User: What surface of the target does this minibinder cover? The target is the RlpA-like protein double-psi beta-barrel domain-containing protein from Lentinus brumalis.

Target: MRCYTLFFAVISAATFGCAQTISGGDATFHSSGLGSCGKSYSDADFVVAVDHATMSKYAGTITDPMRNPLCGRQMVITSPDNKVITVTVEDTCVTCSVGSVDLTRGAFQALAPLSVGIIHGISWTLV

Starting binder: GNSYYYYKYFIKYYNKYKKYLPPEAARQLENMAKKLLKKGGSEDAFYFLLQMVKYYYKYYKKRR

Co-folded model of the target and the binder:
Amino acid sequence: MRCYTLFFAVISAATFGCAQTISGGDATFHSSGLGSCGKSYSDADFVVAVDHATMSKYAGTITDPMRNPLCGRQMVITSPDNKVITVTVEDTCVTCSVGSVDLTRGAFQALAPLSVGIIHGISWTLV
Amino acid sequence: GNSYYYYKYFIKYYNKYKKYLPPEAARQLENMAKKLLKKGGSEDAFYFLLQMVKYYYKYYKKRR
């Protein structure tokens, strides 16, 4: 985690409020449907399914997946070739490793052709 | 392995409720469980799927 790096010496409050960036994960794509947040989405929507471990961390003691604090939040994803998209968290990827995401086809296509299959080395930040 | 045991437990629970779920929810839960079985998914991942069944049933049974 790195908010403001800082310096660790004196850090401005605005810098301490910055979101953490998670790096090193993979992006795949999946078919749209009813997500764990309780909302249906289409392949054209810019939606992300976040790895189960991250979703669980944010849920804390909340057991209802539809009440997960990540539901409805936006995520900015950067590909290793520096393409950037913004997606909405509406689902959980039960097979993803920590830091990996599963995108709608429309969102994935903004980063790479579907024929690529998997984008390695993405980074993401929650908004 | 342990994933097959977790999968069997999930399917037994899910079968008690699947007829009360929207078809889309049922299809997604089955797909997730099958993917977890193939990958060798953890107990925690299957427990999450059980929670999804519980809450889909809670929320969608009242919309009939």

Model: The binder's second and third helices cover target residues Gly33 to Ser36, His52, Thr63 to Met66, and Thr92, Val94 and Thr95. All structures and binding outcomes here come from computation, not experiment. Each mutant is compared with the parent sequence, the best design so far.

User: Binder Phe48, in helix 3, rests against target His52, Pro65, Thr92 and Val94. What's Phe48Pro likely to do to binding?

Model: Likely diminish it greatly. No reliable bound structure emerges, probably because proline both removes the ring and disrupts the helix.

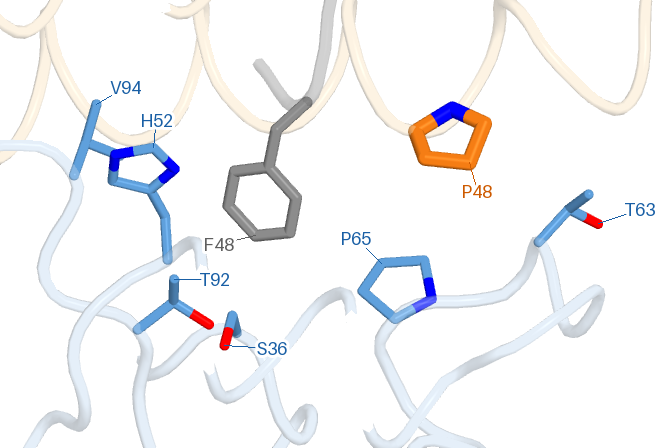
Phe48Pro, with the old side chain gray, the new one orange, and target residues including His52, Pro65, Thr92 and Val94 blue. Dashes in these pictures mark polar contacts in a single prediction; the text counts only contacts that most of the models share.

User: Binder Gln51 grazes target Thr63 and Pro65, while Tyr59 hydrogen-bonds to target Asp64 and touches Met66. How does Gln51Arg with Tyr59Glu stack up against the parent sequence?

Model: Far behind in predicted binding, with no dependable placement on the target. Glutamate may repel target Asp64, but neither change is tested alone.

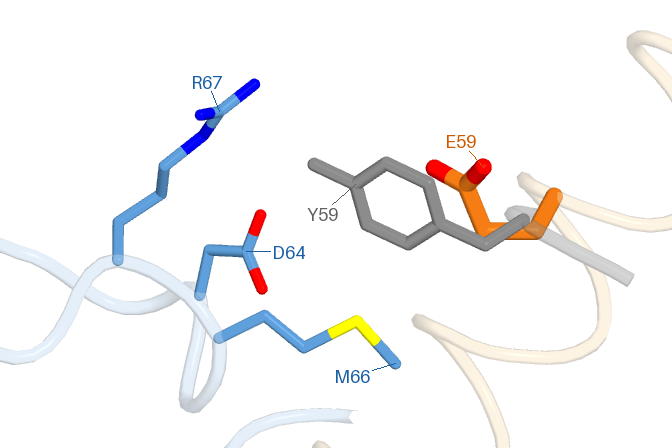
Tyr59Glu overlaid on the parent pose, near target Asp64, Met66 and Arg67.

User: Binder Tyr5, in helix 1, has no consistent target contact. Would Tyr5Asp bind less well?

Model: No, it is predicted to bind about as well. Aspartate also stays off the interface, and the parent sequence stands.

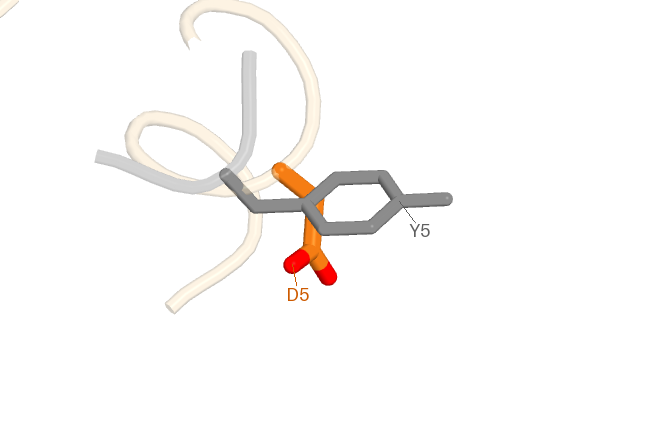
Tyr5Asp, with no target residue close enough to show.

User: Binder Leu36, in helix 2, leans on target Val94. Explain what Leu36Gln does to binding.

Model: It severely impairs modelled binding, leaving no convincing complex. A polar amide presumably makes a poor partner for valine's methyl groups.

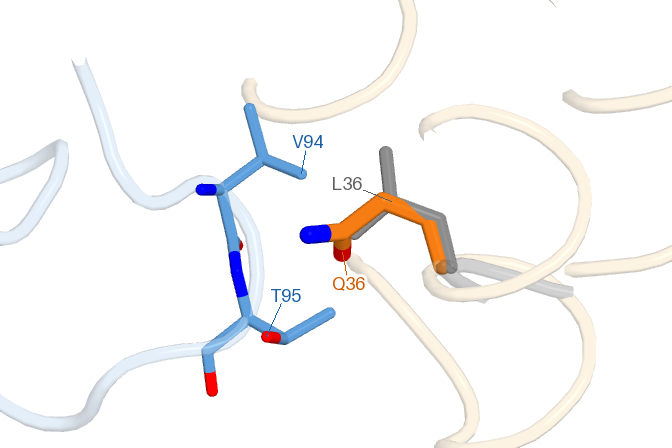
Leu36Gln overlaid on the parent pose, near target Val94 and Thr95.

User: Binder Met52, in helix 3, touches target Ser36. Is Met52Ala bad news for binding?

Model: Yes, very bad news in the predictions, which cannot place the binder confidently. Alanine is probably too short to fill the space.

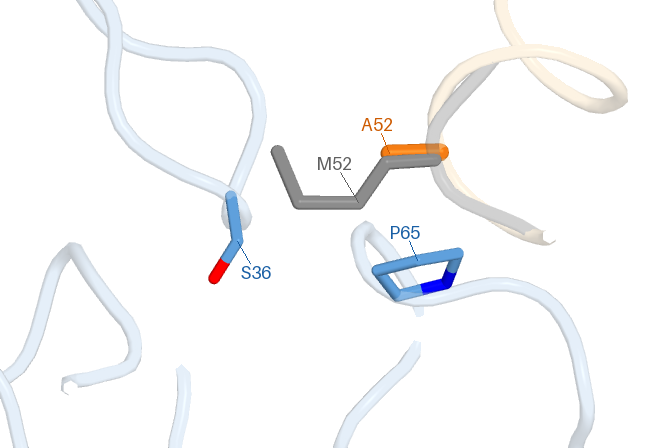
Met52Ala overlaid on the parent pose, near target Ser36 and Pro65.

User: Binder Asp44, early in helix 3, just brushes target His52. What's Asp44Gln likely to do to binding?

Model: Likely diminish it. Glutamine brushes the same histidine, so the contacts don't explain the drop, though losing a negative charge there might matter.

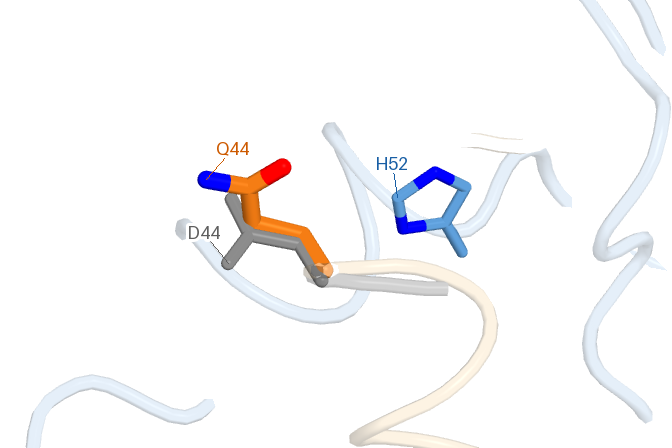
Asp44Gln beside target His52.

User: Binder Met32, in helix 2, lies against target Val94. How does Met32Gln compare with the parent sequence?

Model: Ahead of it in predicted binding, so this mutant becomes the parent sequence. Gln32 keeps the contact, while binder Leu49 now reaches target Val94 and binder Met52 reaches target Pro65. Glutamine may let helix 3 settle more snugly.

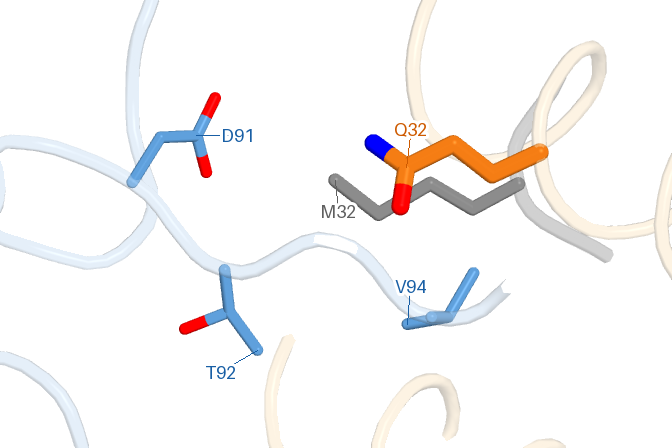
Met32Gln near target Asp91, Thr92 and Val94.

User: Binder Ala45, in helix 3, scarcely reaches target His52 and Val94. Would Ala45Lys bind less well?

Model: No, it is expected to bind better, and the change is kept. Lysine lies against target His52, probably because its longer chain spans a gap that alanine cannot.

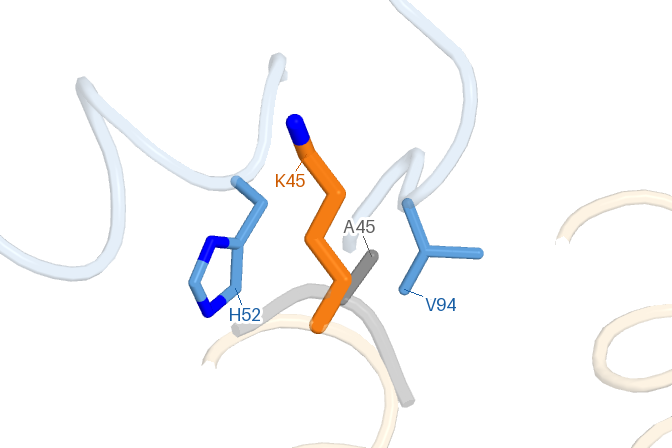
Ala45Lys near target His52 and Val94.

User: Binder Leu36 now touches target Val94 and Thr95. Binder Tyr55, in helix 3, covers target Thr63 to Pro65 and hydrogen-bonds to Thr63. Explain what Leu36Asn with Tyr55Asn does.

Model: The pair sharply impairs computed binding, and no trustworthy bound arrangement remains. Two small polar residues probably sacrifice too much packing, though the blame can't be divided.

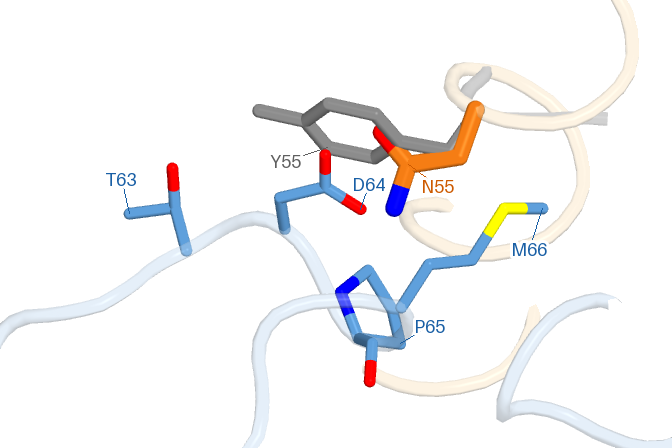
Tyr55Asn overlaid on the parent pose, near target Thr63 to Met66.

User: Binder Lys62, near the end of helix 3, has no lasting target contact. Is Lys62Asp bad news?

Model: No, neither good nor bad for predicted binding. Aspartate finds no partner either, and binder Leu36 slips off target Thr95 at no evident cost. The change is not kept.

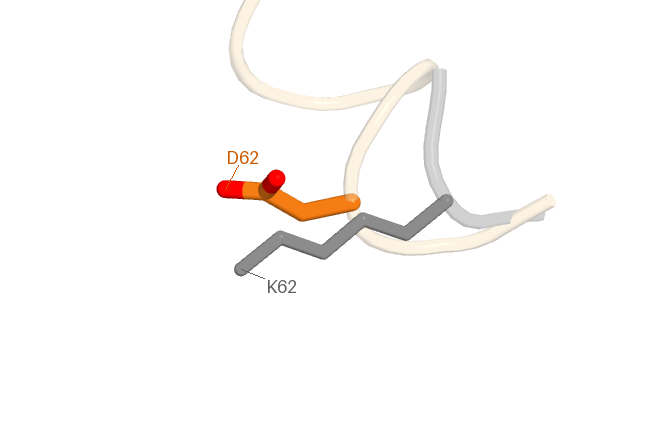
Lys62Asp, with no target residue near enough to draw.

User: Binder Asp44 now sits against target His52, and binder Tyr55 still covers target Thr63 to Pro65. What's Asp44Asn with Tyr55Arg likely to do to binding?

Model: Likely diminish it greatly. Asn44 only skims the histidine. Arg55 forms a salt bridge with target Asp64 but abandons Thr63 and Pro65, and binder Tyr59 loses its hold on that aspartate. The new charge pair apparently can't repay these combined losses.

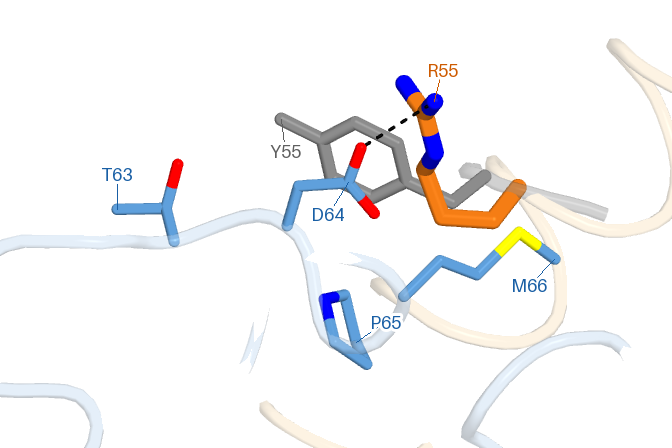
Tyr55Arg near target Thr63, Asp64, Pro65 and Met66.

User: Binder Lys18, in helix 1, lacks a regular target partner. Binder Gln28, in helix 2, touches target Gly33 and hydrogen-bonds to Leu34's backbone. How does Lys18Arg with Gln28Arg stack up?

Model: Ahead in modelled binding, and both changes carry forward. Arg28 keeps those contacts, adding a hydrogen bond to the backbone of target Ser31 and a salt bridge with target Asp91. Arg18 stays off the interface, so Arg28's reach and charge are a plausible explanation, but no mutant isolates it.

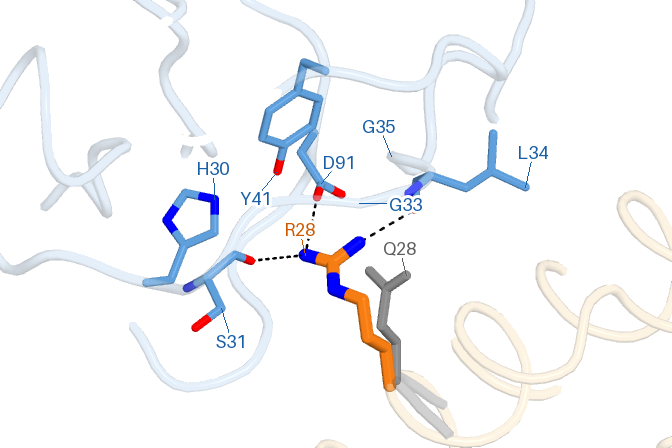
Gln28Arg amid target residues including Ser31, Gly33, Leu34 and Asp91.

User: Binder Phe48 still nestles among target His52, Pro65, Thr92 and Val94. Would Phe48Tyr bind less well?

Model: Yes, less well, by prediction. Tyrosine keeps those neighbours and hydrogen-bonds to target Ser36 and Thr92, and binder Lys35 meets target Thr95. However, binder Arg28 loses target Ser31 and Gly33. Accommodating the hydroxyl may cost more than its bonds return.

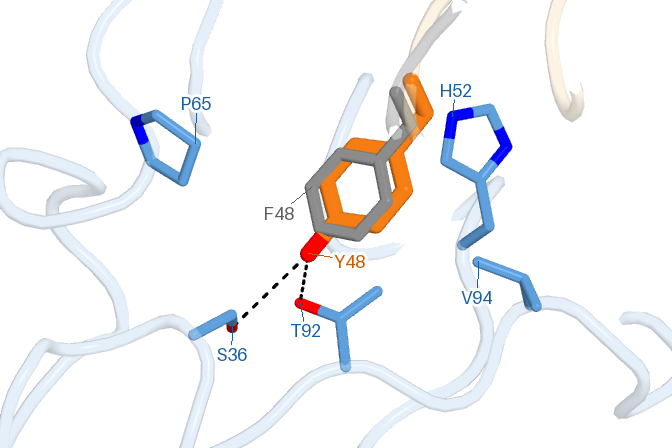
Phe48Tyr among target Ser36, His52, Pro65, Thr92 and Val94.

User: Binder Lys45 touches target His52, and binder Tyr59 holds target Asp64 and Met66. Explain what Lys45Leu with Tyr59Lys does.

Model: It leaves predicted binding essentially unchanged, and neither change is kept. Leu45 still meets the histidine, suggesting that size matters more than charge there. Lys59 retains target Met66 and trades Asp64 for a hydrogen bond to the backbone of target Gly38. Binder Arg28 loses target Ser31 and Gly33, so gains and losses may cancel.

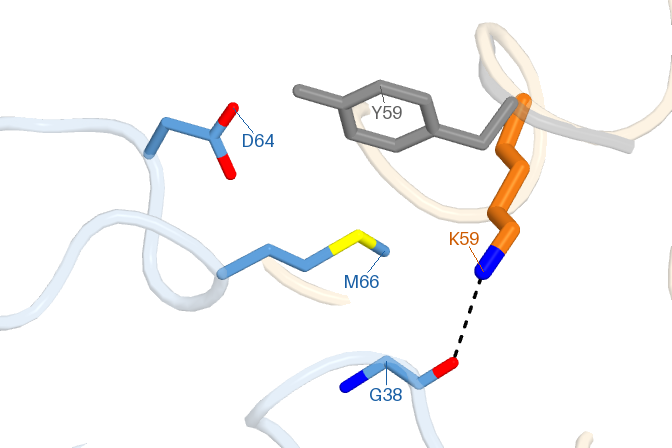
Tyr59Lys near target Gly38, Asp64 and Met66.

User: Binder Leu36 rests on target Val94 in the current parent sequence too. Is Leu36Gln bad news here?

Model: Yes, it's bad news for computed binding, though less drastically than before. Glutamine still touches target Val94, as binder Lys45 now does, but binder Lys39 loses target Thr95 and binder Arg28 loses target Ser31 and Gly33. A nonpolar residue here seems to seat the helix better.

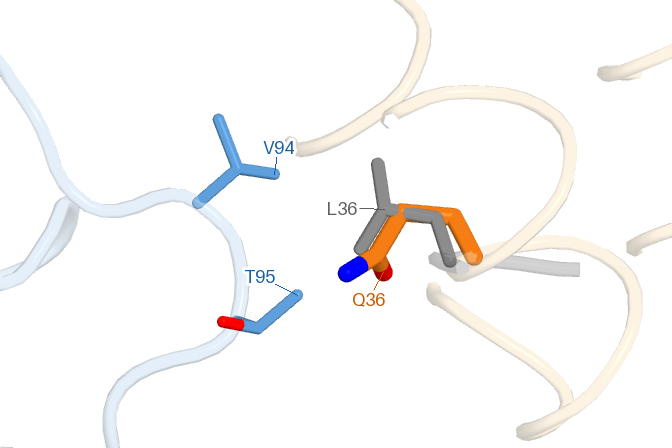
Leu36Gln beside target Val94 and Thr95.

User: Binder Tyr55 hydrogen-bonds to target Thr63 and lies over Asp64 and Pro65. What's Tyr55Arg alone likely to do to binding?

Model: Likely diminish it severely. Arginine pairs with target Asp64 and touches Pro65 and Met66, but loses Thr63. Binder Lys35 gains target Thr95, while binder Arg28 leaves target Gly33. A salt bridge seems no substitute for tyrosine's ring and hydroxyl.

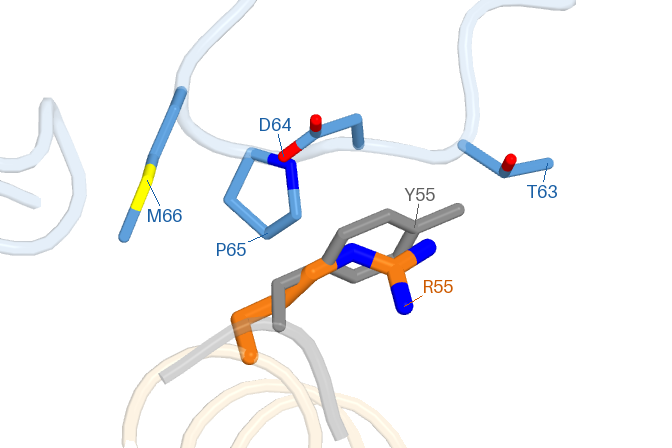
Tyr55Arg beside target Thr63 to Met66.

User: How does Phe48Leu, replacing the ring that meets target His52, Pro65, Thr92 and Val94, compare with the parent sequence?

Model: Behind it in predicted binding. Leucine keeps only target His52. Binder Pro22 and Glu24 now touch target Leu34, and binder Arg28 exchanges target Ser31, Gly33 and Leu34 for His30. The smaller side chain probably underfills the site and lets the binder shift.

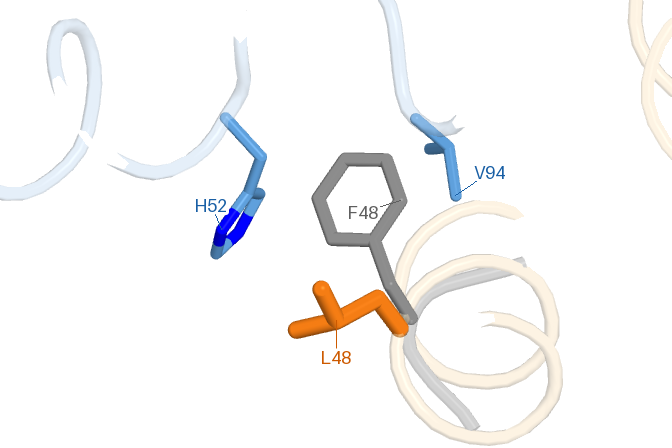
Phe48Leu near target His52 and Val94, with the parent binder overlaid on the new pose.

User: Binder Gln51, in helix 3, only grazes target Thr63. Would Gln51Asn bind less well?

Model: No, about as well, in the predictions. Asparagine hydrogen-bonds to the backbone of target Thr63, perhaps merely replacing a bond to water. The parent sequence stands.

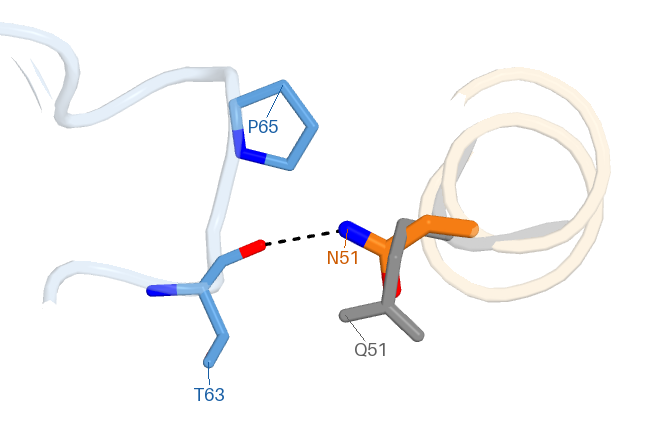
Gln51Asn near target Thr63 and Pro65.

User: Which design is best overall?

Model: The one carrying Lys18Arg, Gln28Arg, Met32Gln and Ala45Lys. It is predicted to bind far better than the start, with a confidently modelled interface.

Final binder: GNSYYYYKYFIKYYNKYRKYLPPEAARRLENQAKKLLKKGGSEDKFYFLLQMVKYYYKYYKKRR

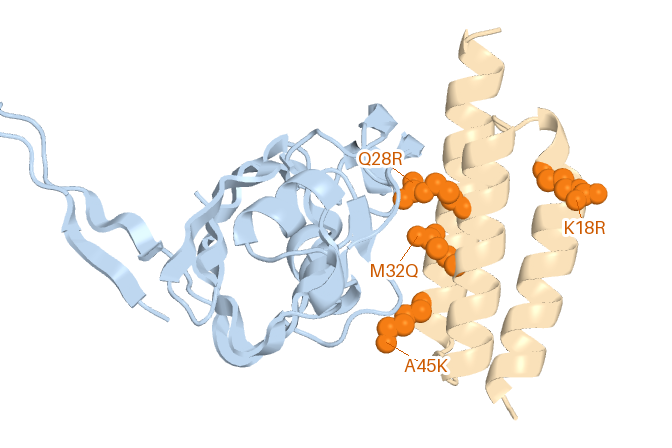
The final complex, with the target pale blue, the binder pale orange and the changed side chains as orange spheres.

User: What does this target want from a binder?

Model: The predictions favor an aromatic centre on the binder: Phe48 among target His52, Pro65, Thr92 and Val94, and Tyr55 along target Thr63 to Pro65. Around it, they favor nonpolar Leu36 and polar Gln32 against target Val94, a long Met52 over target Ser36 and Pro65, and Asp44 plus a sizeable side chain at 45 beside target His52. They also favor Arg28 reaching target Asp91, although that evidence comes from a paired change. Binder Tyr56 and Tyr60 cover target Leu34 but are never varied.

They disfavor proline, leucine or tyrosine at binder position 48, alanine at 52, glutamine at 36 or 44, and arginine at 55. Across these predictions, a new hydrogen bond or salt bridge does not pay when it costs existing packing.